Biochemist: Our target is the bacterial glycine cleavage system H protein, which shuttles reaction intermediates between the enzymes of that system. The site is awkward: glutamates crowd it, a few lysines and arginines sit among them, and small greasy patches lie between. A binder has to answer the charge without wasting the grease. The binder is an antibody Fv, VH plus VL.
Target sequence: MAEYLYNKTHEYLARKDGEYTVGISEFAVQELGDITFVELPAAGSEFRRGEPFATVESVKAVSEVYAPVDMAIVSVNEELAEHPELLNEDPLGNGYFAVVRVMDQSQISDLISDEDYKAMDKSGN
Starting binder: VH: EVQLVESGGGLVQPGGSLRLSCAASGFRFNNYAMNWVRQAPGKGLEWVSYITSLGQRIYYADSVKGRFTISRDNAKNSLYLQMNSLRAEDTAVYYCARAAGDKRGDRWFDHWGQGTLVTVSS VL: DIQLTQSPSSLSASVGDRVTITCQASQDIDDYLNWYQQKPGKAPKLLIYDADTLQTGVPSRFSGSGSGTDFTFTISSLQPEDIATYYCQQFDLPSLFTFGGGTKVEIK

The predicted pose of the binder on its target:
Amino acid sequence: MAEYLYNKTHEYLARKDGEYTVGISEFAVQELGDITFVELPAAGSEFRRGEPFATVESVKAVSEVYAPVDMAIVSVNEELAEHPELLNEDPLGNGYFAVVRVMDQSQISDLISDEDYKAMDKSGN
Amino acid sequence: EVQLVESGGGLVQPGGSLRLSCAASGFRFNNYAMNWVRQAPGKGLEWVSYITSLGQRIYYADSVKGRFTISRDNAKNSLYLQMNSLRAEDTAVYYCARAAGDKRGDRWFDHWGQGTLVTVSS
Amino acid sequence: DIQLTQSPSSLSASVGDRVTITCQASQDIDDYLNWYQQKPGKAPKLLIYDADTLQTGVPSRFSGSGSGTDFTFTISSLQPEDIATYYCQQFDLPSLFTFGGGTKVEIK
């Protein structure tokens, strides 16, 4: 059972089967439109919370994707790089960006629960 | 405070080459996409090139495609523009500009350097 | 290829006057239009982004409005330090960034 936690910039951290994955929410994908390209980081790279770790290009935007926590990249979703439309189709599943190691576990408690994220007013970005 | 300092401008003959540099400080350089924007003497602003924060996605204005190459070195907090096959119409002040936006993408330039002058003349 | 047409190309006004500059896009660009000030010999400075949002530290006499194709930039009470050229700028794929031709503002 995956548990999804979000930040205010609409990235998520999810835990499933003892692993952490990162990606962007369904809302973020809807705002971007049809995804045409995803730039993924190198495995072994480290990112501080709030630092861009990936870039998404859609038919109407080029957008940075921010690290929700201090994290190290364990592996990247090669399927997403080859098939960017996976992000439109299944952003919470097969459209994940990377498997990561959380470098500061205390930061997880600052993330927004799935219930609170769904109730959030997102109209102001 | 955010600072962007361009260098490498000068006088060059048509067909020549120059390499511009932009040294960044006061912010996390690798968090931002970067741009070059130019302004011919007495004229308006013209966007030249854009490079993403990780450096793997690059765009050029049609007027410079095939002649100019943007690059960045995040370890050195530096942005570059390699200009080859220079022409008289490339004469301009070249500005380094930081891209900014929100989760819907980069859309504006929130900080600019003071520029470096490139003159292409016989 | 989006074209931005600024009007007027230049203007002269007195201190305290209300100044209005327009920018017209050749296509609908939603509210993705930004305004910059460039004083003589200086780099441009962002004043307004996304049509109507004031950048931090910009005086409240500056404002912007519009959406779609027609945009307006206003200085509610012109000050001597506002002598500059003003540019609109948009973002759109695939051309990315385009600037208007500029409007030179002078004190008479």

Structural biologist: One caution first: the structures and the outcomes here are all computed, not measured, and real binding may differ. In the starting model, VH covers most of the site and VL adds a small greasy contact at its edge.

Biochemist: Start with VL, then. Leu93 in CDR-L3 packs on the target's Lys60 and Ala61. Does binding survive VL Leu93Arg intact?

Structural biologist: No, it is predicted to weaken, so the starting design remains the parent. The model doesn't settle on contacts for Arg93. Arginine could be drawn to nearby glutamates or repelled by Lys60, and nothing here tells us which matters.

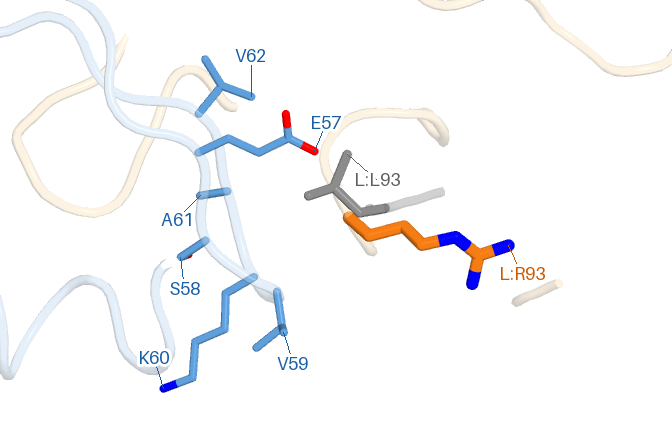
Close-up of VL Leu93Arg, old side chain gray and new one orange, with target residues Glu57, Ser58, Val59, Lys60, Ala61 and Val62 in blue. Throughout, dashed lines are the polar contacts of just the one model drawn; the text goes by what most predictions agree on, which may be fewer bonds.

Biochemist: Next, VH Tyr59 in CDR-H2, which hydrogen-bonds to the target's Glu57. Does VH Tyr59Val raise, lower or preserve binding?

Structural biologist: Lowers it, by prediction, and the parent stays. No reliable contacts emerge for Val59. The likely reason is simple: valine has no hydroxyl, so its side chain can't hydrogen-bond to Glu57.

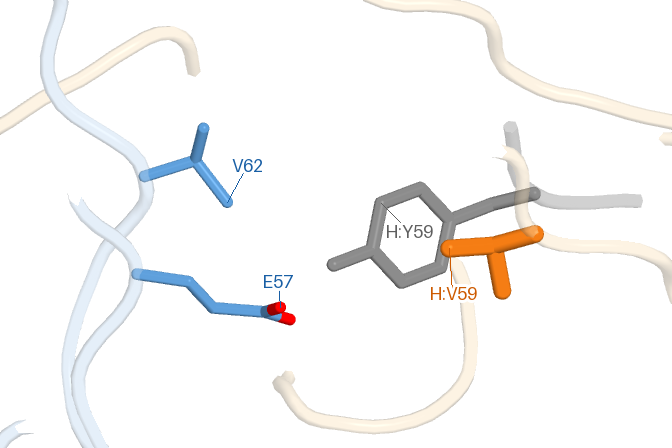
Close-up of VH Tyr59Val, with target residues Glu57 and Val62.

Biochemist: Now three tyrosines at once: VH Asn30Tyr/Arg104Tyr/Asp106Tyr. Asn30 hydrogen-bonds to Glu51 and Arg104 packs on Glu31. Asp106 pairs backbone to backbone with Val62, though its negative charge sits close to Glu64. Does this compromise recognition of the target?

Structural biologist: Yes, recognition is predicted to suffer, and the parent is unchanged. None of the new rings gets a trustworthy placement. Three bulky side chains may simply be hard to fit together, but the round can't say which swap does the harm.

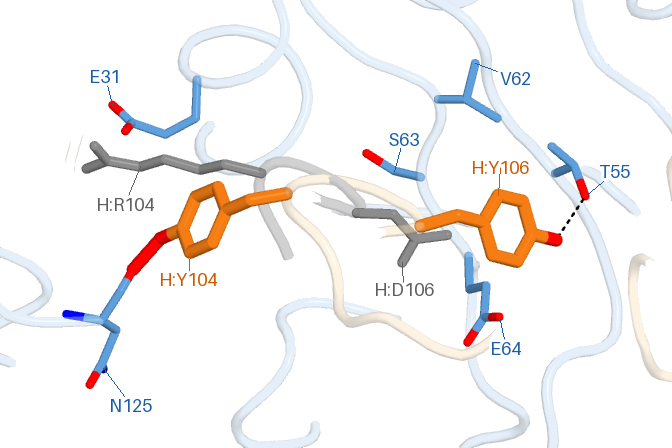
Close-up of VH Arg104Tyr and Asp106Tyr, with target residues Glu31, Thr55, Val62, Ser63, Glu64 and Asn125.

Biochemist: A subtler trio: VH Thr52Ser/Gly55Pro/Asp106Glu. Thr52 hydrogen-bonds to Glu39, Gly55 only grazes that same glutamate, and Asp106 is as before. If it were built, would it beat the parent?

Structural biologist: Probably not; it is expected to fall short, so we keep the parent. The model is unsure where the new residues sit. Glu106 keeps a negative charge in the neighborhood of Glu64, which can't help much, but the blame can't be divided among the three.

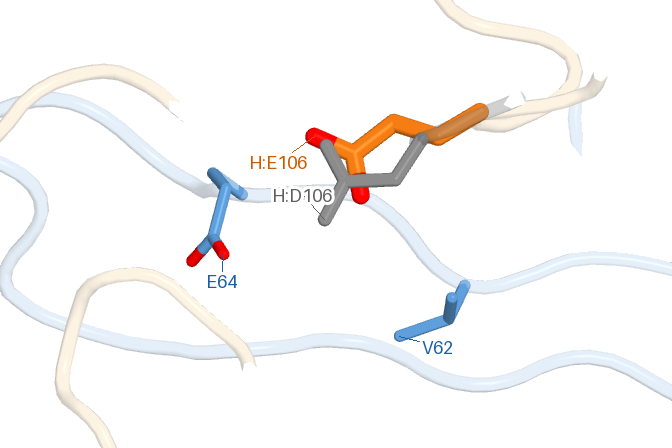
Close-up of VH Asp106Glu, with target residues Val62 and Glu64.

Biochemist: VH Gln56 packs on Glu39, and its backbone hydrogen-bonds there too. How would binding shift with VH Gln56Asn?

Structural biologist: It would likely weaken, and the parent holds. Asn56 has no dependable contacts in the model. Asparagine has the same amide on a shorter side chain, so lost reach is a plausible cause.

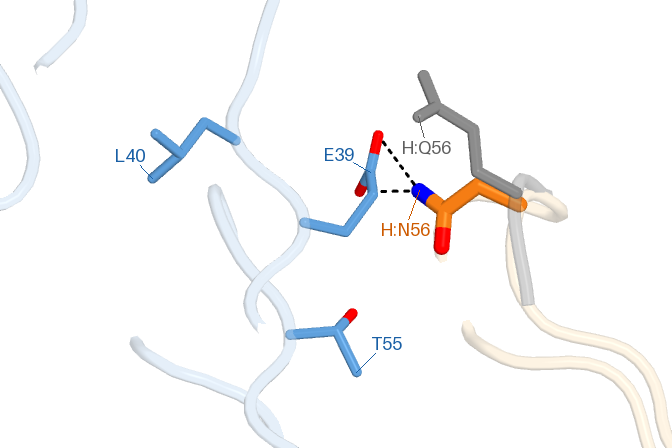
Close-up of VH Gln56Asn, with target residues Glu39, Leu40 and Thr55.

Biochemist: On to CDR-H1, where VH Asn31 packs on the target's Pro52. Does binding survive VH Asn31Trp intact?

Structural biologist: Yes, and it is predicted to improve, so the Trp31 design becomes the parent. Trp31 packs on Gly50, Glu51 and Pro52. A broad aromatic side chain probably covers this loop better than a small polar one.

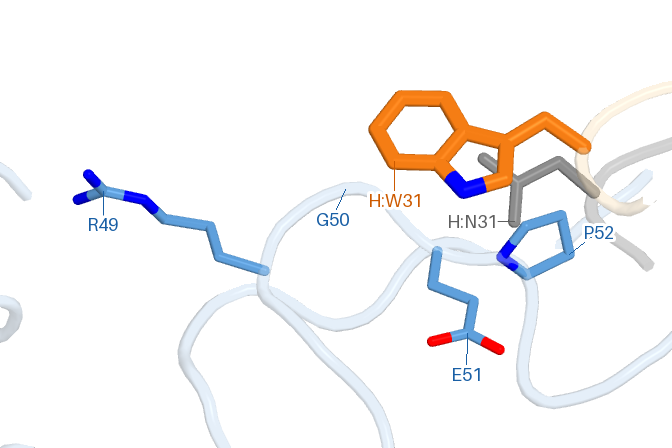
Close-up of VH Asn31Trp, with target residues Arg49, Gly50, Glu51 and Pro52.

Biochemist: With Trp31 in place, try VL Leu93Arg again. In this parent, Leu93 packs on Glu57, Lys60 and Val62. Does the swap raise, lower or preserve binding?

Structural biologist: It lowers predicted binding again, and the Trp31 design stays the parent. Arg93 still has no clear set of partners, and the contacts don't explain the loss.

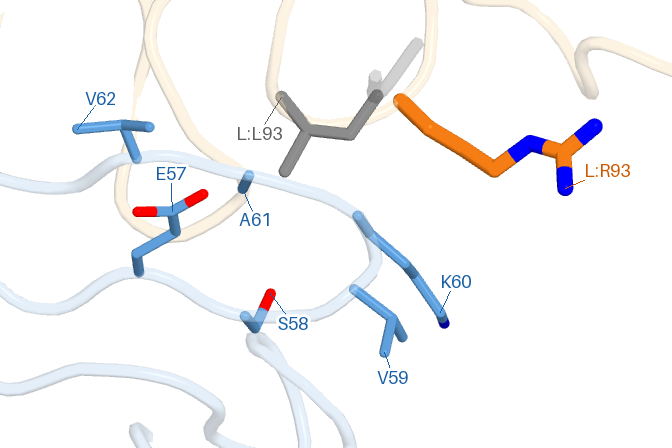
Close-up of VL Leu93Arg in the Trp31 design, with target residues Glu57, Ser58, Val59, Lys60, Ala61 and Val62.

Biochemist: Its neighbor VL Phe91 packs on Ala61. Does cutting it back, VL Phe91Ala, compromise recognition?

Structural biologist: No, predicted recognition improves, and Ala91 joins the parent. Ala91 itself only brushes Lys60. Elsewhere, VL Asp30 gains a salt bridge with Lys60 and VH Tyr59 packs on Glu57. Against that, VH Tyr50 stops packing on Val62, the VH Ser53 backbone loses a hydrogen bond to Glu64, and the VH Lys103 side chain loses one to the backbone of Thr9. The new salt bridge may help, but the tally doesn't clearly explain the gain.

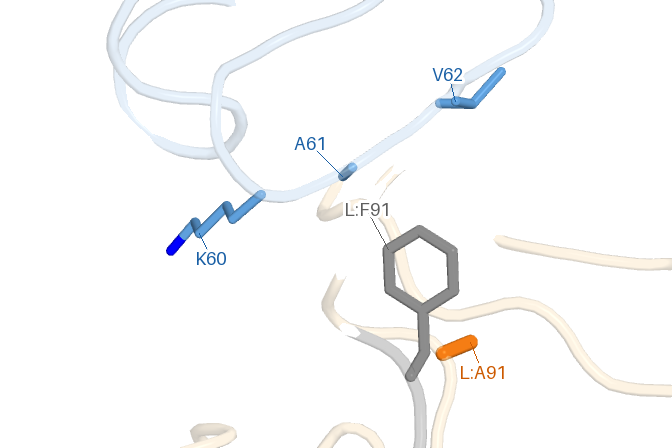
Close-up of VL Phe91Ala, with target residues Lys60, Ala61 and Val62.

Biochemist: Now a combination: VH Arg57Phe/Arg104Tyr with VL Leu93Tyr. Arg57 packs on Phe37 and forms a salt bridge with Glu57, Arg104 packs on Glu31, and Leu93 pairs backbone to backbone with Lys60. Would this variant, if built, beat the parent?

Structural biologist: Probably not; it is predicted to fall far short, and the parent stands. None of the three new residues is placed with confidence. Phenylalanine has no charge to offer Glu57, which may contribute, though the swaps aren't separated.

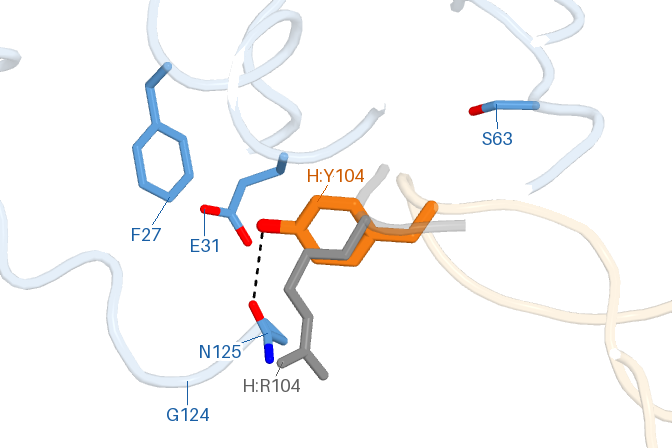
Close-up of VH Arg104Tyr, with target residues Phe27, Glu31, Ser63, Gly124 and Asn125.

Biochemist: What about VH Arg28Glu/Trp31Asn/Arg104Glu? Arg28 sits near the target's Arg48, like charge facing like. Trp31 packs on Gly50, Glu51 and Pro52, and Arg104 on Glu31. How would binding shift?

Structural biologist: It would likely weaken by a large margin, so nothing carries forward. The new contacts are unresolved. Returning residue 31 to asparagine undoes a swap that helped on its own, which probably costs something; the shares of the other two are unknown.

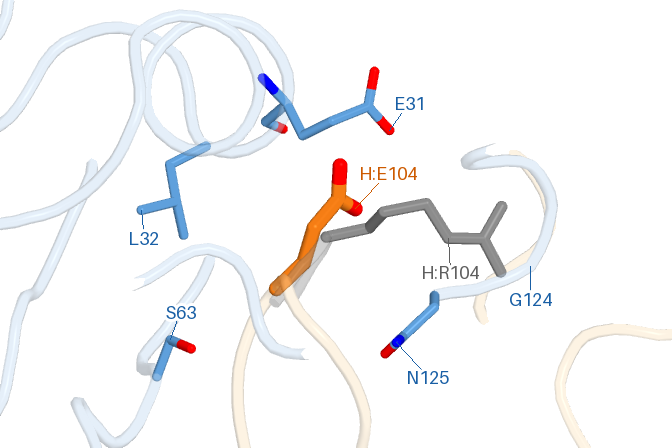
Close-up of VH Arg104Glu, the variant laid onto the earlier design's pose, with target residues Glu31, Leu32, Ser63, Gly124 and Asn125.

Biochemist: VL Pro94 just grazes Glu57. Does binding survive VL Pro94Asp intact?

Structural biologist: No, the prediction is that it weakens, and the parent keeps its proline. Asp94 finds no lasting contact. The VH Ser53 backbone does regain its hydrogen bond to Glu64, and VH Asp106 pairs with the Val62 backbone while crowding Glu64 with like charge. A further negative charge near Glu57 may be unwelcome.

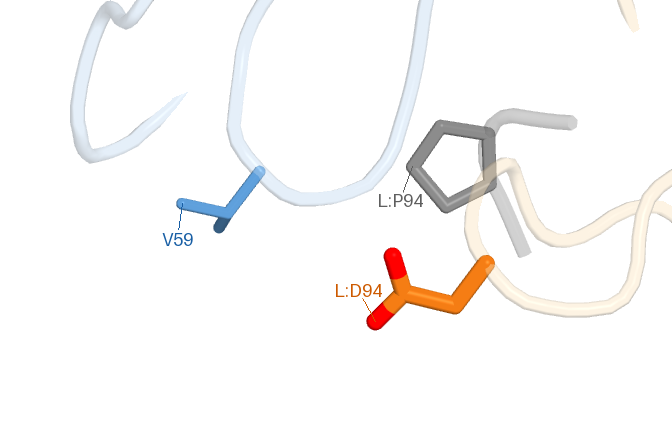
Close-up of VL Pro94Asp, the old binder laid onto the new pose, with target residue Val59.

Biochemist: Back to VH Thr52, which in this parent lightly touches Glu39, Thr55 and Glu64. Does VH Thr52Asn raise, lower or preserve binding?

Structural biologist: Lowers it, and by a lot in the prediction; the parent is kept. Asn52 has no firm placement. Asparagine is larger and more polar than threonine, so a poor fit is possible, but such light contacts hardly account for so large a drop.

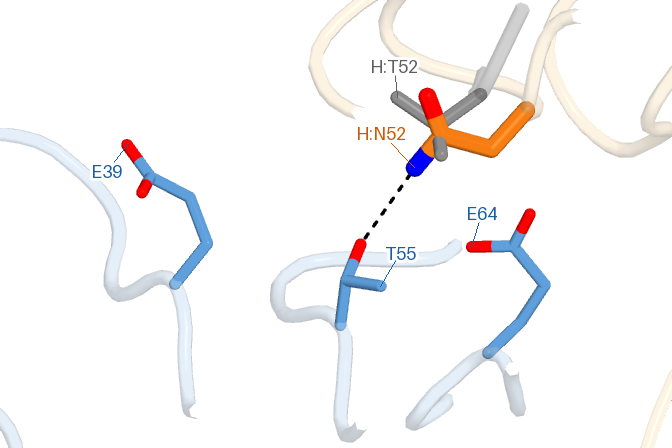
Close-up of VH Thr52Asn, with target residues Glu39, Thr55 and Glu64.

Biochemist: Another trio: VH Lys103Ala with VL Ala91Phe/Leu93Arg. Lys103 packs on His10 and Ala28, forms a salt bridge with Glu11, and its side chain hydrogen-bonds to the backbone of Glu64. Ala91 grazes Lys60, and Leu93 pairs with the Lys60 backbone. Does this compromise recognition?

Structural biologist: No, predicted recognition improves greatly, and all three swaps enter the parent. The pose shifts. Ala103 bonds through its backbone to the Thr9 backbone and to Ser63, and packs on His10 and Ile24. Phe91 is back on Ala61. Arg93 forms a salt bridge with Glu57, its side chain hydrogen-bonds to the Ser58 backbone, and it keeps the backbone pairing with Lys60. VH Trp31 also reaches Arg48, VH Tyr50 packs on Val62 again, and the VH Ser53 backbone bonds to Glu64.

Biochemist: But Arg93 had already been tried beside Trp31 and Phe91.

Structural biologist: Yes, and that variant differs from this one only at VH residue 103. So Lys103Ala appears to be what turns that combination around, perhaps because a smaller side chain lets the loop settle closer.

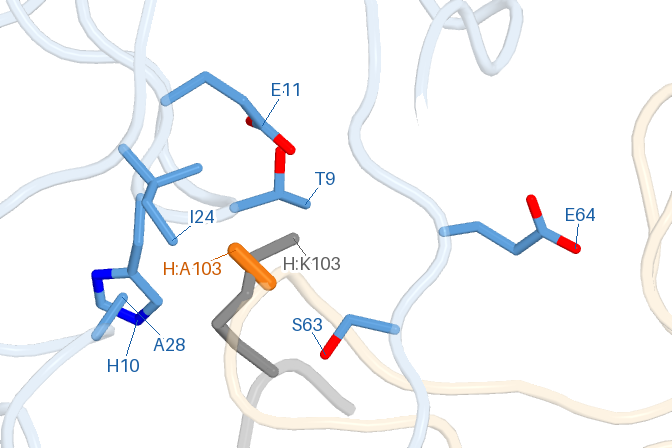
Close-up of VH Lys103Ala, with target residues Thr9, His10, Glu11, Ile24, Ala28, Ser63 and Glu64.

Biochemist: Then VH Leu54Lys/Arg104Leu/Asp106Ser. Leu54 has no steady contact. Arg104 packs on His10, Phe27, Ala28 and Glu31, and its side chain hydrogen-bonds to the Lys122 backbone. Asp106 pairs with the Val62 backbone, close to Glu64. If built, would it beat the parent?

Structural biologist: Most likely, yes, by prediction, and it becomes the parent. Lys54 forms a salt bridge with Glu51, Leu104 still packs on His10, Ala28 and Glu31, and Ser106 lightly touches Val62, Glu64 and Tyr66. Ala103 loses its packing on His10 and Ile24, and VL Asp31 its hydrogen bond to the Gly124 backbone. Opposite charge at Glu51 and less like charge near Glu64 both make sense, but the three swaps aren't separated.

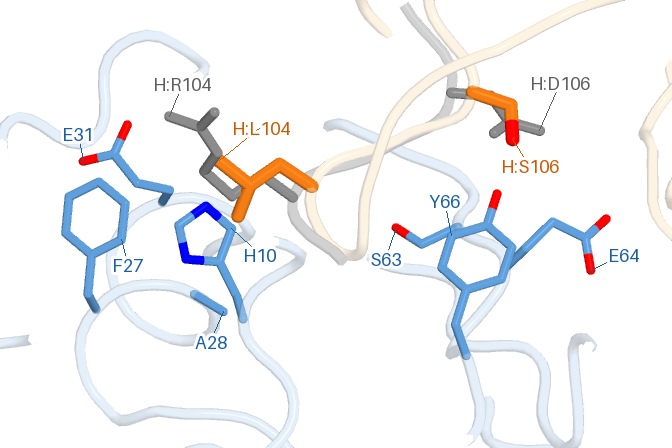
Close-up of VH Arg104Leu and Asp106Ser, with target residues His10, Phe27, Ala28, Glu31, Ser63, Glu64 and Tyr66.

Biochemist: So where does that leave us?

Structural biologist: That parent is the best design overall, predicted to be far better than the start. It carries VH Asn31Trp/Leu54Lys/Lys103Ala/Arg104Leu/Asp106Ser and VL Leu93Arg, with VL Phe91 as it began.
Final binder: VH: EVQLVESGGGLVQPGGSLRLSCAASGFRFNWYAMNWVRQAPGKGLEWVSYITSKGQRIYYADSVKGRFTISRDNAKNSLYLQMNSLRAEDTAVYYCARAAGDALGSRWFDHWGQGTLVTVSS VL: DIQLTQSPSSLSASVGDRVTITCQASQDIDDYLNWYQQKPGKAPKLLIYDADTLQTGVPSRFSGSGSGTDFTFTISSLQPEDIATYYCQQFDRPSLFTFGGGTKVEIK

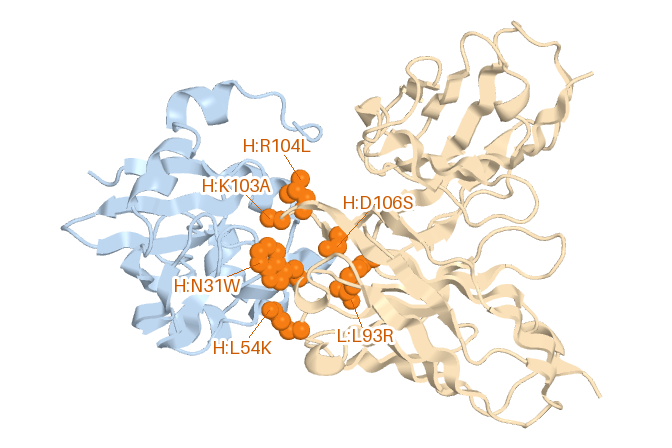
The whole final complex, target pale blue and binder pale orange, with the side chains that differ from the start as orange spheres.

Biochemist: What does this target want from a binder?

Structural biologist: The predictions favor a broad aromatic at VH 31, over the Gly50 to Pro52 loop; that is the best-isolated gain. They favor keeping Tyr59 for Glu57, Gln56 for Glu39, and threonine at VH 52. Positive charge suits the glutamates: Arg57 at Glu57 and Lys54 at Glu51, though both were only changed in company.

Biochemist: And the more conditional positions?

Structural biologist: VL Arg93 is favored only once VH 103 is alanine; with lysine there, it lost twice. VL 91 is unsettled, since alanine helped in one parent and phenylalanine returned in a better one. At VH 104 and 106, leucine and serine came in together with a gain, while tyrosine or glutamate at either appeared only in losing combinations. What the predictions advise against is extra negative charge near the glutamates, as with VL Pro94Asp, and trimming side chains that already hold one.